The target is an unannotated protein from Actinomycetes, possibly a single domain of it.

Target sequence: MVFQQFNLFPHLSAIDNIALAVHSVTGKSKEEARERAALELKKVGLIKWAMNHPAQLSGGQQQRVAIARALSLDPKLMLFDEPTSALDPELVGEVLAVMRQLAETGMTMVVVTHEMGFAKEVGDQCIFMEDGYTVASGGADFFDTCTNERARQFIGSVL

Starting minibinder sequence: GRKIRVIIPTDGELAAPLELSEGRFLLILRKGDRIVLVIVDEDGNIKYAAEIRSSSDLERVIEEYLSDEEDVKALRRALRAVRRRR

Backbone model:
Amino acid sequence: MVFQQFNLFPHLSAIDNIALAVHSVTGKSKEEARERAALELKKVGLIKWAMNHPAQLSGGQQQRVAIARALSLDPKLMLFDEPTSALDPELVGEVLAVMRQLAETGMTMVVVTHEMGFAKEVGDQCIFMEDGYTVASGGADFFDTCTNERARQFIGSVL
Amino acid sequence: GRKIRVIIPTDGELAAPLELSEGRFLLILRKGDRIVLVIVDEDGNIKYAAEIRSSSDLERVIEEYLSDEEDVKALRRALRAVRRRR
Repeated sequence: MVFQQFNLFPHLSAIDNIALAVHSVTGKSKEEARERAALELKKVGLIKWAMNHPAQLSGGQQQRVAIARALSLDPKLMLFDEPTSALDPELVGEVLAVMRQLAETGMTMVVVTHEMGFAKEVGDQCIFMEDGYTVASGGADFFDTCTNERARQFIGSVL
Repeated sequence: GRKIRVIIPTDGELAAPLELSEGRFLLILRKGDRIVLVIVDEDGNIKYAAEIRSSSDLERVIEEYLSDEEDVKALRRALRAVRRRR
């Protein structure tokens, strides 16, 4: 299990942020780690920015590099903690697109988010929490069949 | 199959994730002084999700869901850290 972390090392390029994780965690040689990093950058659409540093990347691009870094460790499960909450609305879509692609490949994901459209589209089990309690939960049809009044109000106000 | 679990913490936040033995993990969600524990099994299924309101609530969760001493130590350490982080 690998927890997705969004903090990139500012003095390393996108590819080297990933390669460092591969080298440090898996013990692969530096050359092998950079090859793996390039493959993961291609999957998130960022191979052209491989040599760019985080300051040269948009917030959405930085998040996609962080996702690629986590994927490079071959995780059995990915944890996403509010992956788009700090992004300008224009950049949210590109990060969510990468997450949808992961879901389509069968990656097991636990996502803590307020992005209801994403949750409705890909969620197999949704837990809606308020005031420290589980207010509503359900399967893939949760958003269409949810009977919990508070969940419906929140869903209606956001979707 | 689909194995996507979505947690929508409308008024709280994820304070700490913990990796547990046997591929499980535990999430500590927090709003102010309130703590919610979520336990996820090795297949991504949510096995427990509820607020911990007392020490006896915590001990019941430990007894039922955490059999490994190292998992218990990690949870207690994480809860102390979460409570200090205000």

Every structure and every change in binding described here is computed, not measured.

## Mutant 1: Arg34Lys

What does Arg34Lys do in the binder's fourth strand?

Prediction: Modelled affinity is about the same, so the starting sequence remains the working design. Arg34 rests against target Asp131 and hydrogen-bonds to its backbone. Lysine keeps the positive charge but only grazes Asp131, which suggests that the hydrogen bond contributes little.

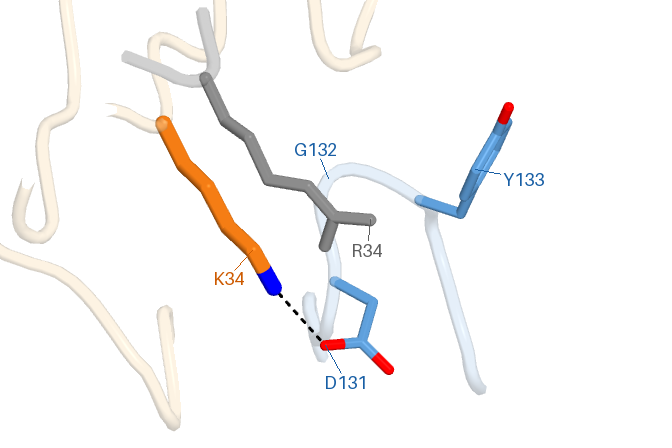
Arg34Lys, with the old side chain in gray, the new one in orange, and target Asp131, Gly132 and Tyr133 in blue. These views use one predicted model apiece and draw its polar contacts as dashes; some don't hold up in repeat predictions, and the text doesn't count them.

## Mutant 2: Ile4Leu/Arg53Asn

How does the binder fare with Ile4Leu/Arg53Asn, in its first strand and a later loop?

Prediction: It is about as likely to bind, by the model, and neither edit is kept. Leu4 retains the backbone bonds and still meets target Met109 and Val122, exchanging Ala103 and Gly123 for Phe118. The shorter Asn53 loses arginine's hydrogen bond to target Tyr133. Both edits may be harmless, or their effects may cancel.

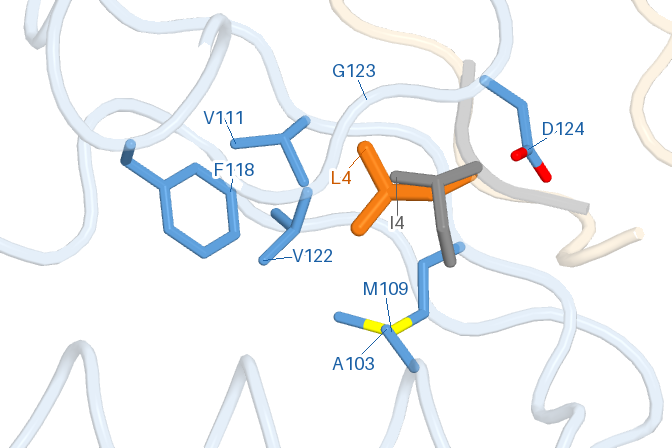
Ile4Leu among target residues including Ala103, Met109, Phe118 and Val122.

## Mutant 3: Lys3Asn/Lys31Tyr

What follows from Lys3Asn/Lys31Tyr, in the binder's opening loop and third strand?

Prediction: Predicted affinity is higher, and this becomes the working design. Asn3 keeps the backbone pairing with target Met109, gives up lysine's contact with Thr108 and hydrogen-bonds to the backbone of Ala103. Tyr31 replaces a salt bridge to target Asp131 with light contact along Met129 to Gly132. The new hydrogen bond or the broad aromatic ring may help, but neither edit is tested alone.

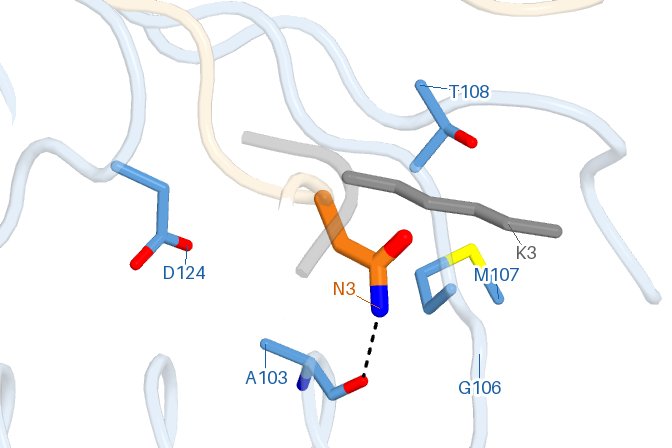
Lys3Asn beside target Ala103, Gly106, Met107, Thr108 and Asp124.

## Mutant 4: Ile7Glu

What happens with Ile7Glu, in the binder's first strand?

Prediction: The mutant is far less likely to bind, by the model, and is set aside. Ile7 lies against target Val110 while its backbone pairs with Val111 and Thr113. The mutant cannot be placed reliably, so its contacts are unknown. Burying a negative charge in this nonpolar setting is probably costly.

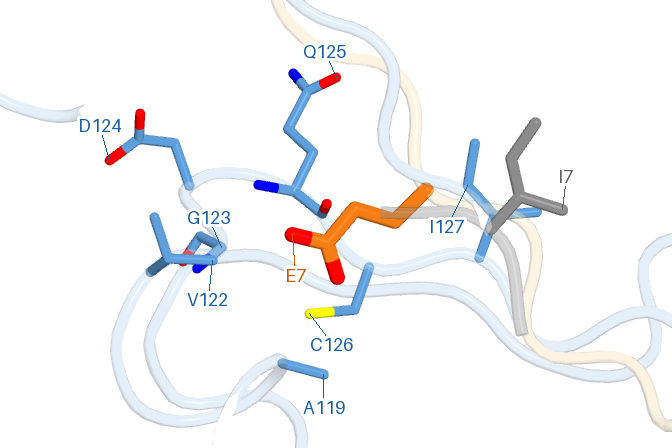
Ile7Glu laid onto the earlier design's pose, with target Ala119 and Val122 through Ile127.

## Mutant 5: Leu14Tyr/Ala49Lys

What is the effect of Leu14Tyr/Ala49Lys, in the binder's second and fifth strands?

Prediction: Computed affinity is much lower, and the working design stands. Leu14 sits against target Asp81 and Val112, whereas Ala49 only brushes Met129 and Gly132. No dependable arrangement emerges for the mutant. Both new side chains are larger and more polar and might crowd their sites, but the loss cannot be assigned to either.

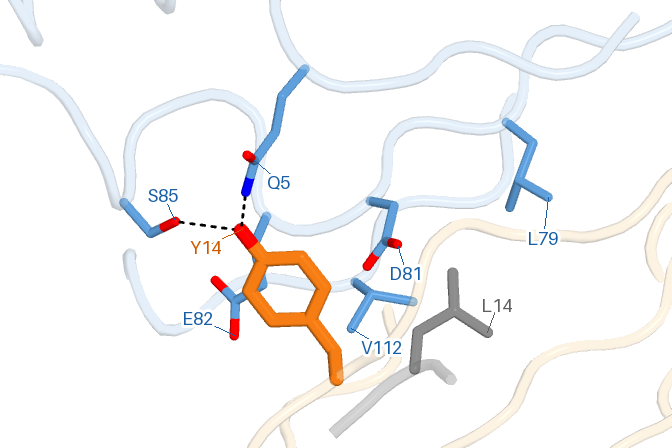
Leu14Tyr near target residues including Leu79, Asp81, Glu82 and Val112.

## Mutant 6: Val38Leu

How does Val38Leu, in the binder's fourth strand, affect binding?

Prediction: By the model, binding is more likely, and the edit joins the working design. Both valine and leucine touch target Met129. Leucine reaches farther and may fit more snugly against the flexible, nonpolar methionine. Elsewhere, binder Asn3 gains contact with target Thr108, and binder Ile7 shifts from target Val110 to Val112.

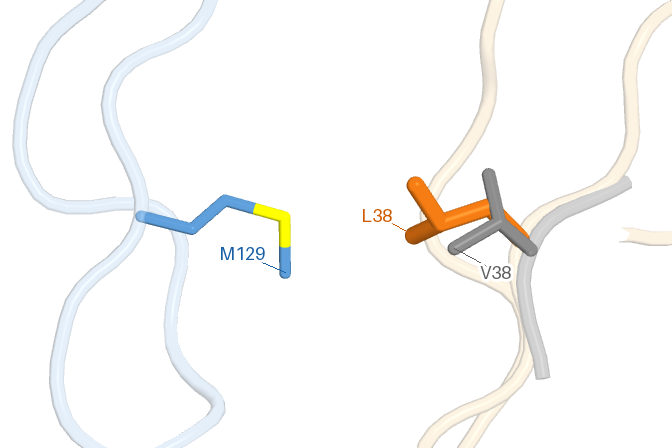
Val38Leu next to target Met129.

## Mutant 7: Leu27Ile

What does Leu27Ile change in the binder's third strand?

Prediction: Expected affinity is lower, so Leu27 stays. Leucine rests on target Leu79, while isoleucine loses that contact and only skims Val110. Binder Leu14 also parts from target Val112. The two side chains are equal in size, so the likely cause is shape: isoleucine branches closer to the backbone and seems not to reach the same spot.

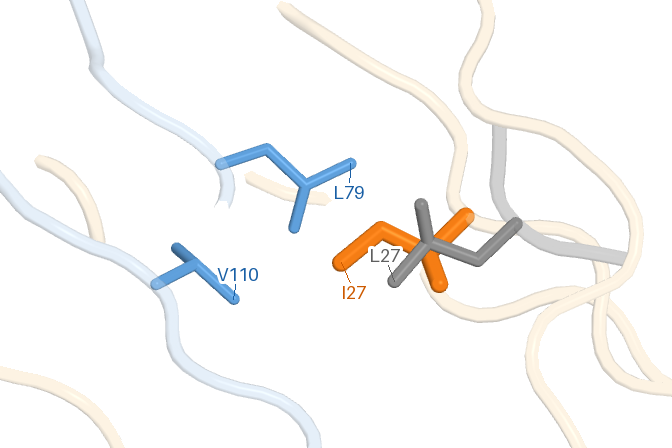
Leu27Ile with target Leu79 and Val110.

## Mutant 8: Arg5Leu/Val6Ile

What comes of Arg5Leu/Val6Ile, adjacent edits in the binder's first strand?

Prediction: This pair makes binding far less likely in the model and is not kept. Both positions retain their backbone hydrogen bonds. Leu5 touches target Gln125, as arginine does, and adds Val110 and Ile127. Ile6 keeps target Ala119 and adds Val111, Gly123 and Cys126. These wider contacts do not explain the loss, and this mutant alone cannot show which edit causes it.

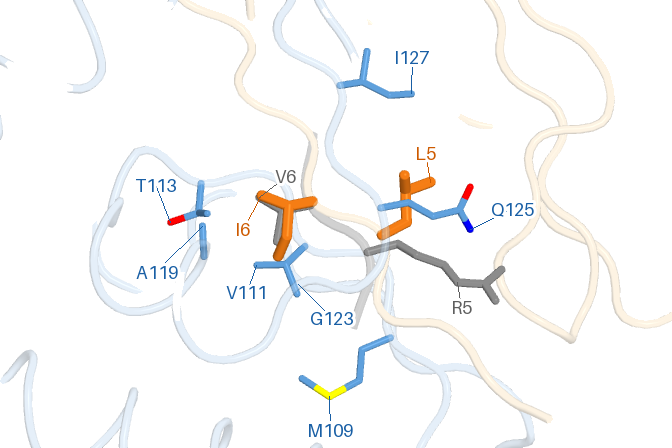
Arg5Leu/Val6Ile amid target residues including Val111, Ala119, Gln125 and Ile127.

## Mutant 9: Arg5Leu

What does Arg5Leu do to the binder on its own?

Prediction: Modelled affinity is again far lower, so Arg5 remains. This edit is therefore enough to produce a loss like that of the pair. Leucine preserves the backbone pairing with target Met109 and Val111 and adds contact with Val110 and Ile127, while binder Asn3 loses its hold on target Thr108 and Asp124. Arginine's charge or flexible length may matter, although its contacts leave the reason unclear.

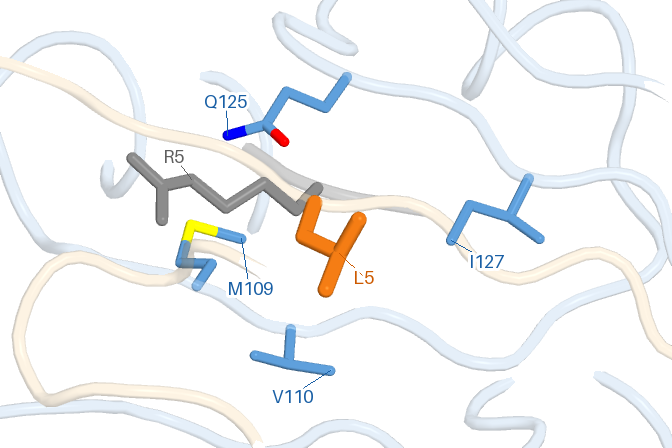
Arg5Leu beside target Met109, Val110, Gln125 and Ile127.

## Mutant 10: Glu19Ile

How does the binder respond to Glu19Ile, in its second strand?

Prediction: There is little change in predicted affinity, and the edit is not adopted. Glu19 makes only glancing contact with target Met1, and isoleucine finds no lasting partner. The position seems too peripheral for its charge to matter much.

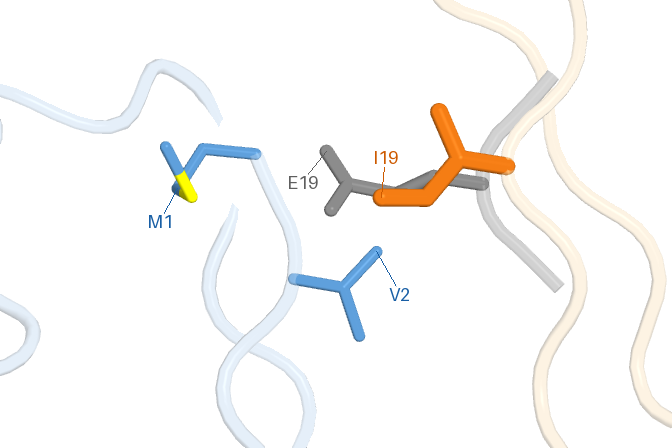
Glu19Ile with target Met1 and Val2.

## Mutant 11: Val40Ala

What results from Val40Ala, in the binder's fourth strand?

Prediction: The model finds binding about equally likely, and the working design keeps Val40. Valine just reaches target Leu77 and Val110, whereas alanine has no consistent target contact. Such faint packing apparently adds little.

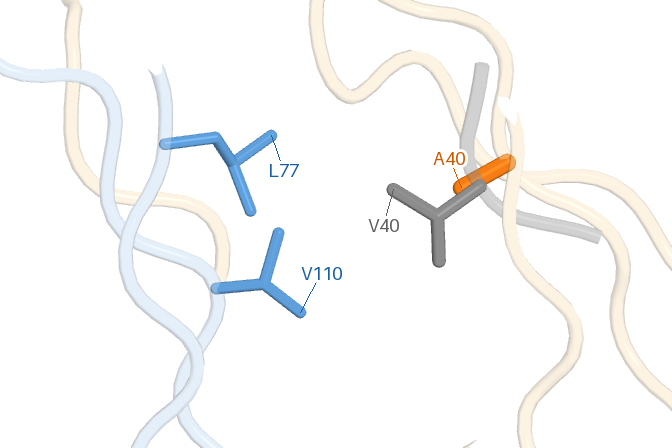
Val40Ala near target Leu77 and Val110.

## Mutant 12: Val6Ile

What does Val6Ile do to the binder by itself?

Prediction: Computed affinity holds roughly level, and Val6 is retained. Isoleucine keeps the backbone bonds to target Gln125 and Ile127 and extends its contacts from Ala119 to Val111, Gly123 and Cys126. The site seems to have room for the extra carbon without rewarding it. This supports Arg5Leu as the source of the loss in mutant 8.

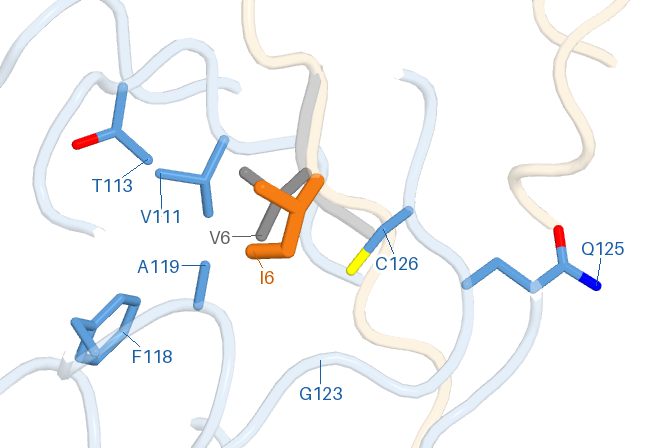
Val6Ile among target residues including Val111, Ala119, Gly123 and Cys126.

## Mutant 13: Leu14Gly/Arg53Ile

What happens with Leu14Gly/Arg53Ile, in the binder's second strand and the loop after its fifth?

Prediction: The mutant is less likely to bind, by the model, and neither edit goes forward. Gly14 has no side chain to lay against target Asp81 and Val112, though its backbone hydrogen-bonds to Glu82. Ile53 loses the hydrogen bond to target Tyr133. Mutant 2 loses that bond without evident cost, which makes Leu14Gly the likelier cause, but the edit is not isolated.

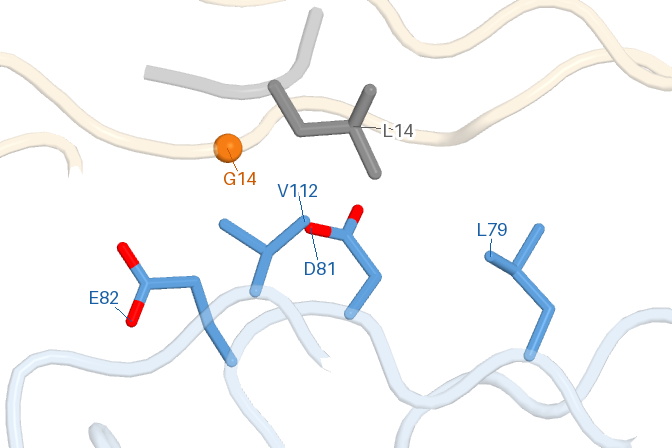
Leu14Gly with target Leu79, Asp81, Glu82 and Val112.

## Mutant 14: Arg5Ile

How does Arg5Ile fare in the binder's first strand?

Prediction: Predicted affinity is far lower, and the edit is discarded. Arg5 lies along target Gln125 and pairs with the backbone of Met109 and Val111, but the mutant has no trustworthy placement to compare. Since leucine and isoleucine both do badly here, losing arginine's long, charged side chain is a likelier reason than any one branching pattern.

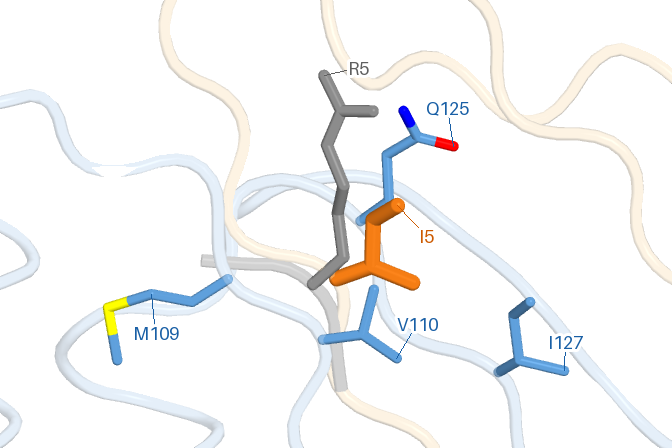
Arg5Ile with target Met109, Val110, Gln125 and Ile127.

## Mutant 15: Ile8Glu/Leu29Glu

What follows from Ile8Glu/Leu29Glu, in the binder's first and third strands?

Prediction: Binding becomes much less likely in the model, leaving the working design unchanged. Ile8 nestles among target Met116, Ala119, Phe128 and Phe143, and Leu29 leans on Met129. The mutant's position on the target is uncertain. Carboxylates probably suit neither oily site, though the two effects cannot be separated.

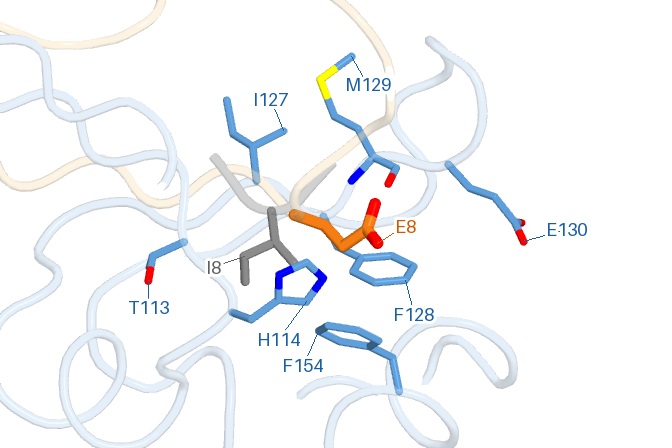
Ile8Glu near target residues including Ile127, Phe128, Met129 and Phe154.

## Mutant 16: Pro9Gly

What is the effect of Pro9Gly, in the loop after the binder's first strand?

Prediction: Expected affinity is much lower, so Pro9 stays. The proline ring presses against target Val112 and His114. Glycine replaces this packing with backbone hydrogen bonds to target Thr113 and His114. Binder Gly12 also loses its bond to His114, Leu14 its contact with Val112, and Arg34 its salt bridge to target Asp131. Proline's rigidity may hold the loop in a shape that supports these contacts.

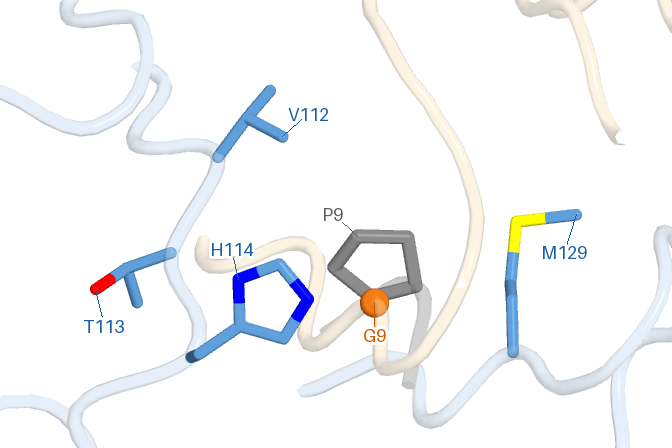
Pro9Gly beside target Val112, Thr113, His114 and Met129.

## What the target favors

The best design is mutant 6, which carries Lys3Asn/Lys31Tyr/Val38Leu. Its predicted affinity is far higher than that of the starting design, and its interface is modelled with confidence.

Final sequence: GRNIRVIIPTDGELAAPLELSEGRFLLILRYGDRIVLLIVDEDGNIKYAAEIRSSSDLERVIEEYLSDEEDVKALRRALRAVRRRR

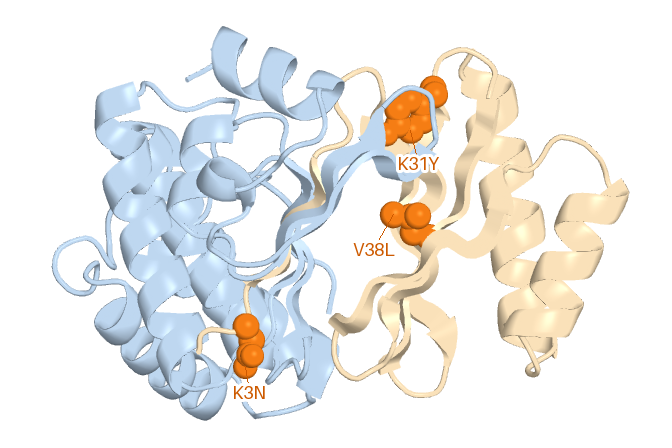
The final complex, with the target in pale blue, the binder in pale orange and the Lys3Asn/Lys31Tyr/Val38Leu side chains as orange spheres.

The predictions favor a binder whose first strand, residues 4 to 8, runs between two target strands, pairing with the backbone of Met109 to Thr113 on one side and Asp124 to Met129 on the other. Along this strand they favor arginine at 5 and nonpolar side chains at 7 and probably 8, followed by proline at 9. Position 6 accepts valine or isoleucine, and position 4 appears to accept isoleucine or leucine.

Around that strand, the model prefers binder leucines at 27, against target Leu79, and at 38, against Met129. Leucines at 14 and 29 also look useful, although the evidence comes from paired edits. Asn3 and Tyr31 are favored as a pair, with the tyrosine lying along target Glu130 to Gly132 in the final complex. Binder positions 19, 34 and 40 tolerate the edits tried.

The predictions argue against placing negative charge on the target's nonpolar patches, replacing binder Arg5 with a branched hydrophobic residue, or exchanging Pro9 for glycine. Extra contacts alone do not ensure higher predicted affinity, and side-chain shape and chemistry seem to count for more.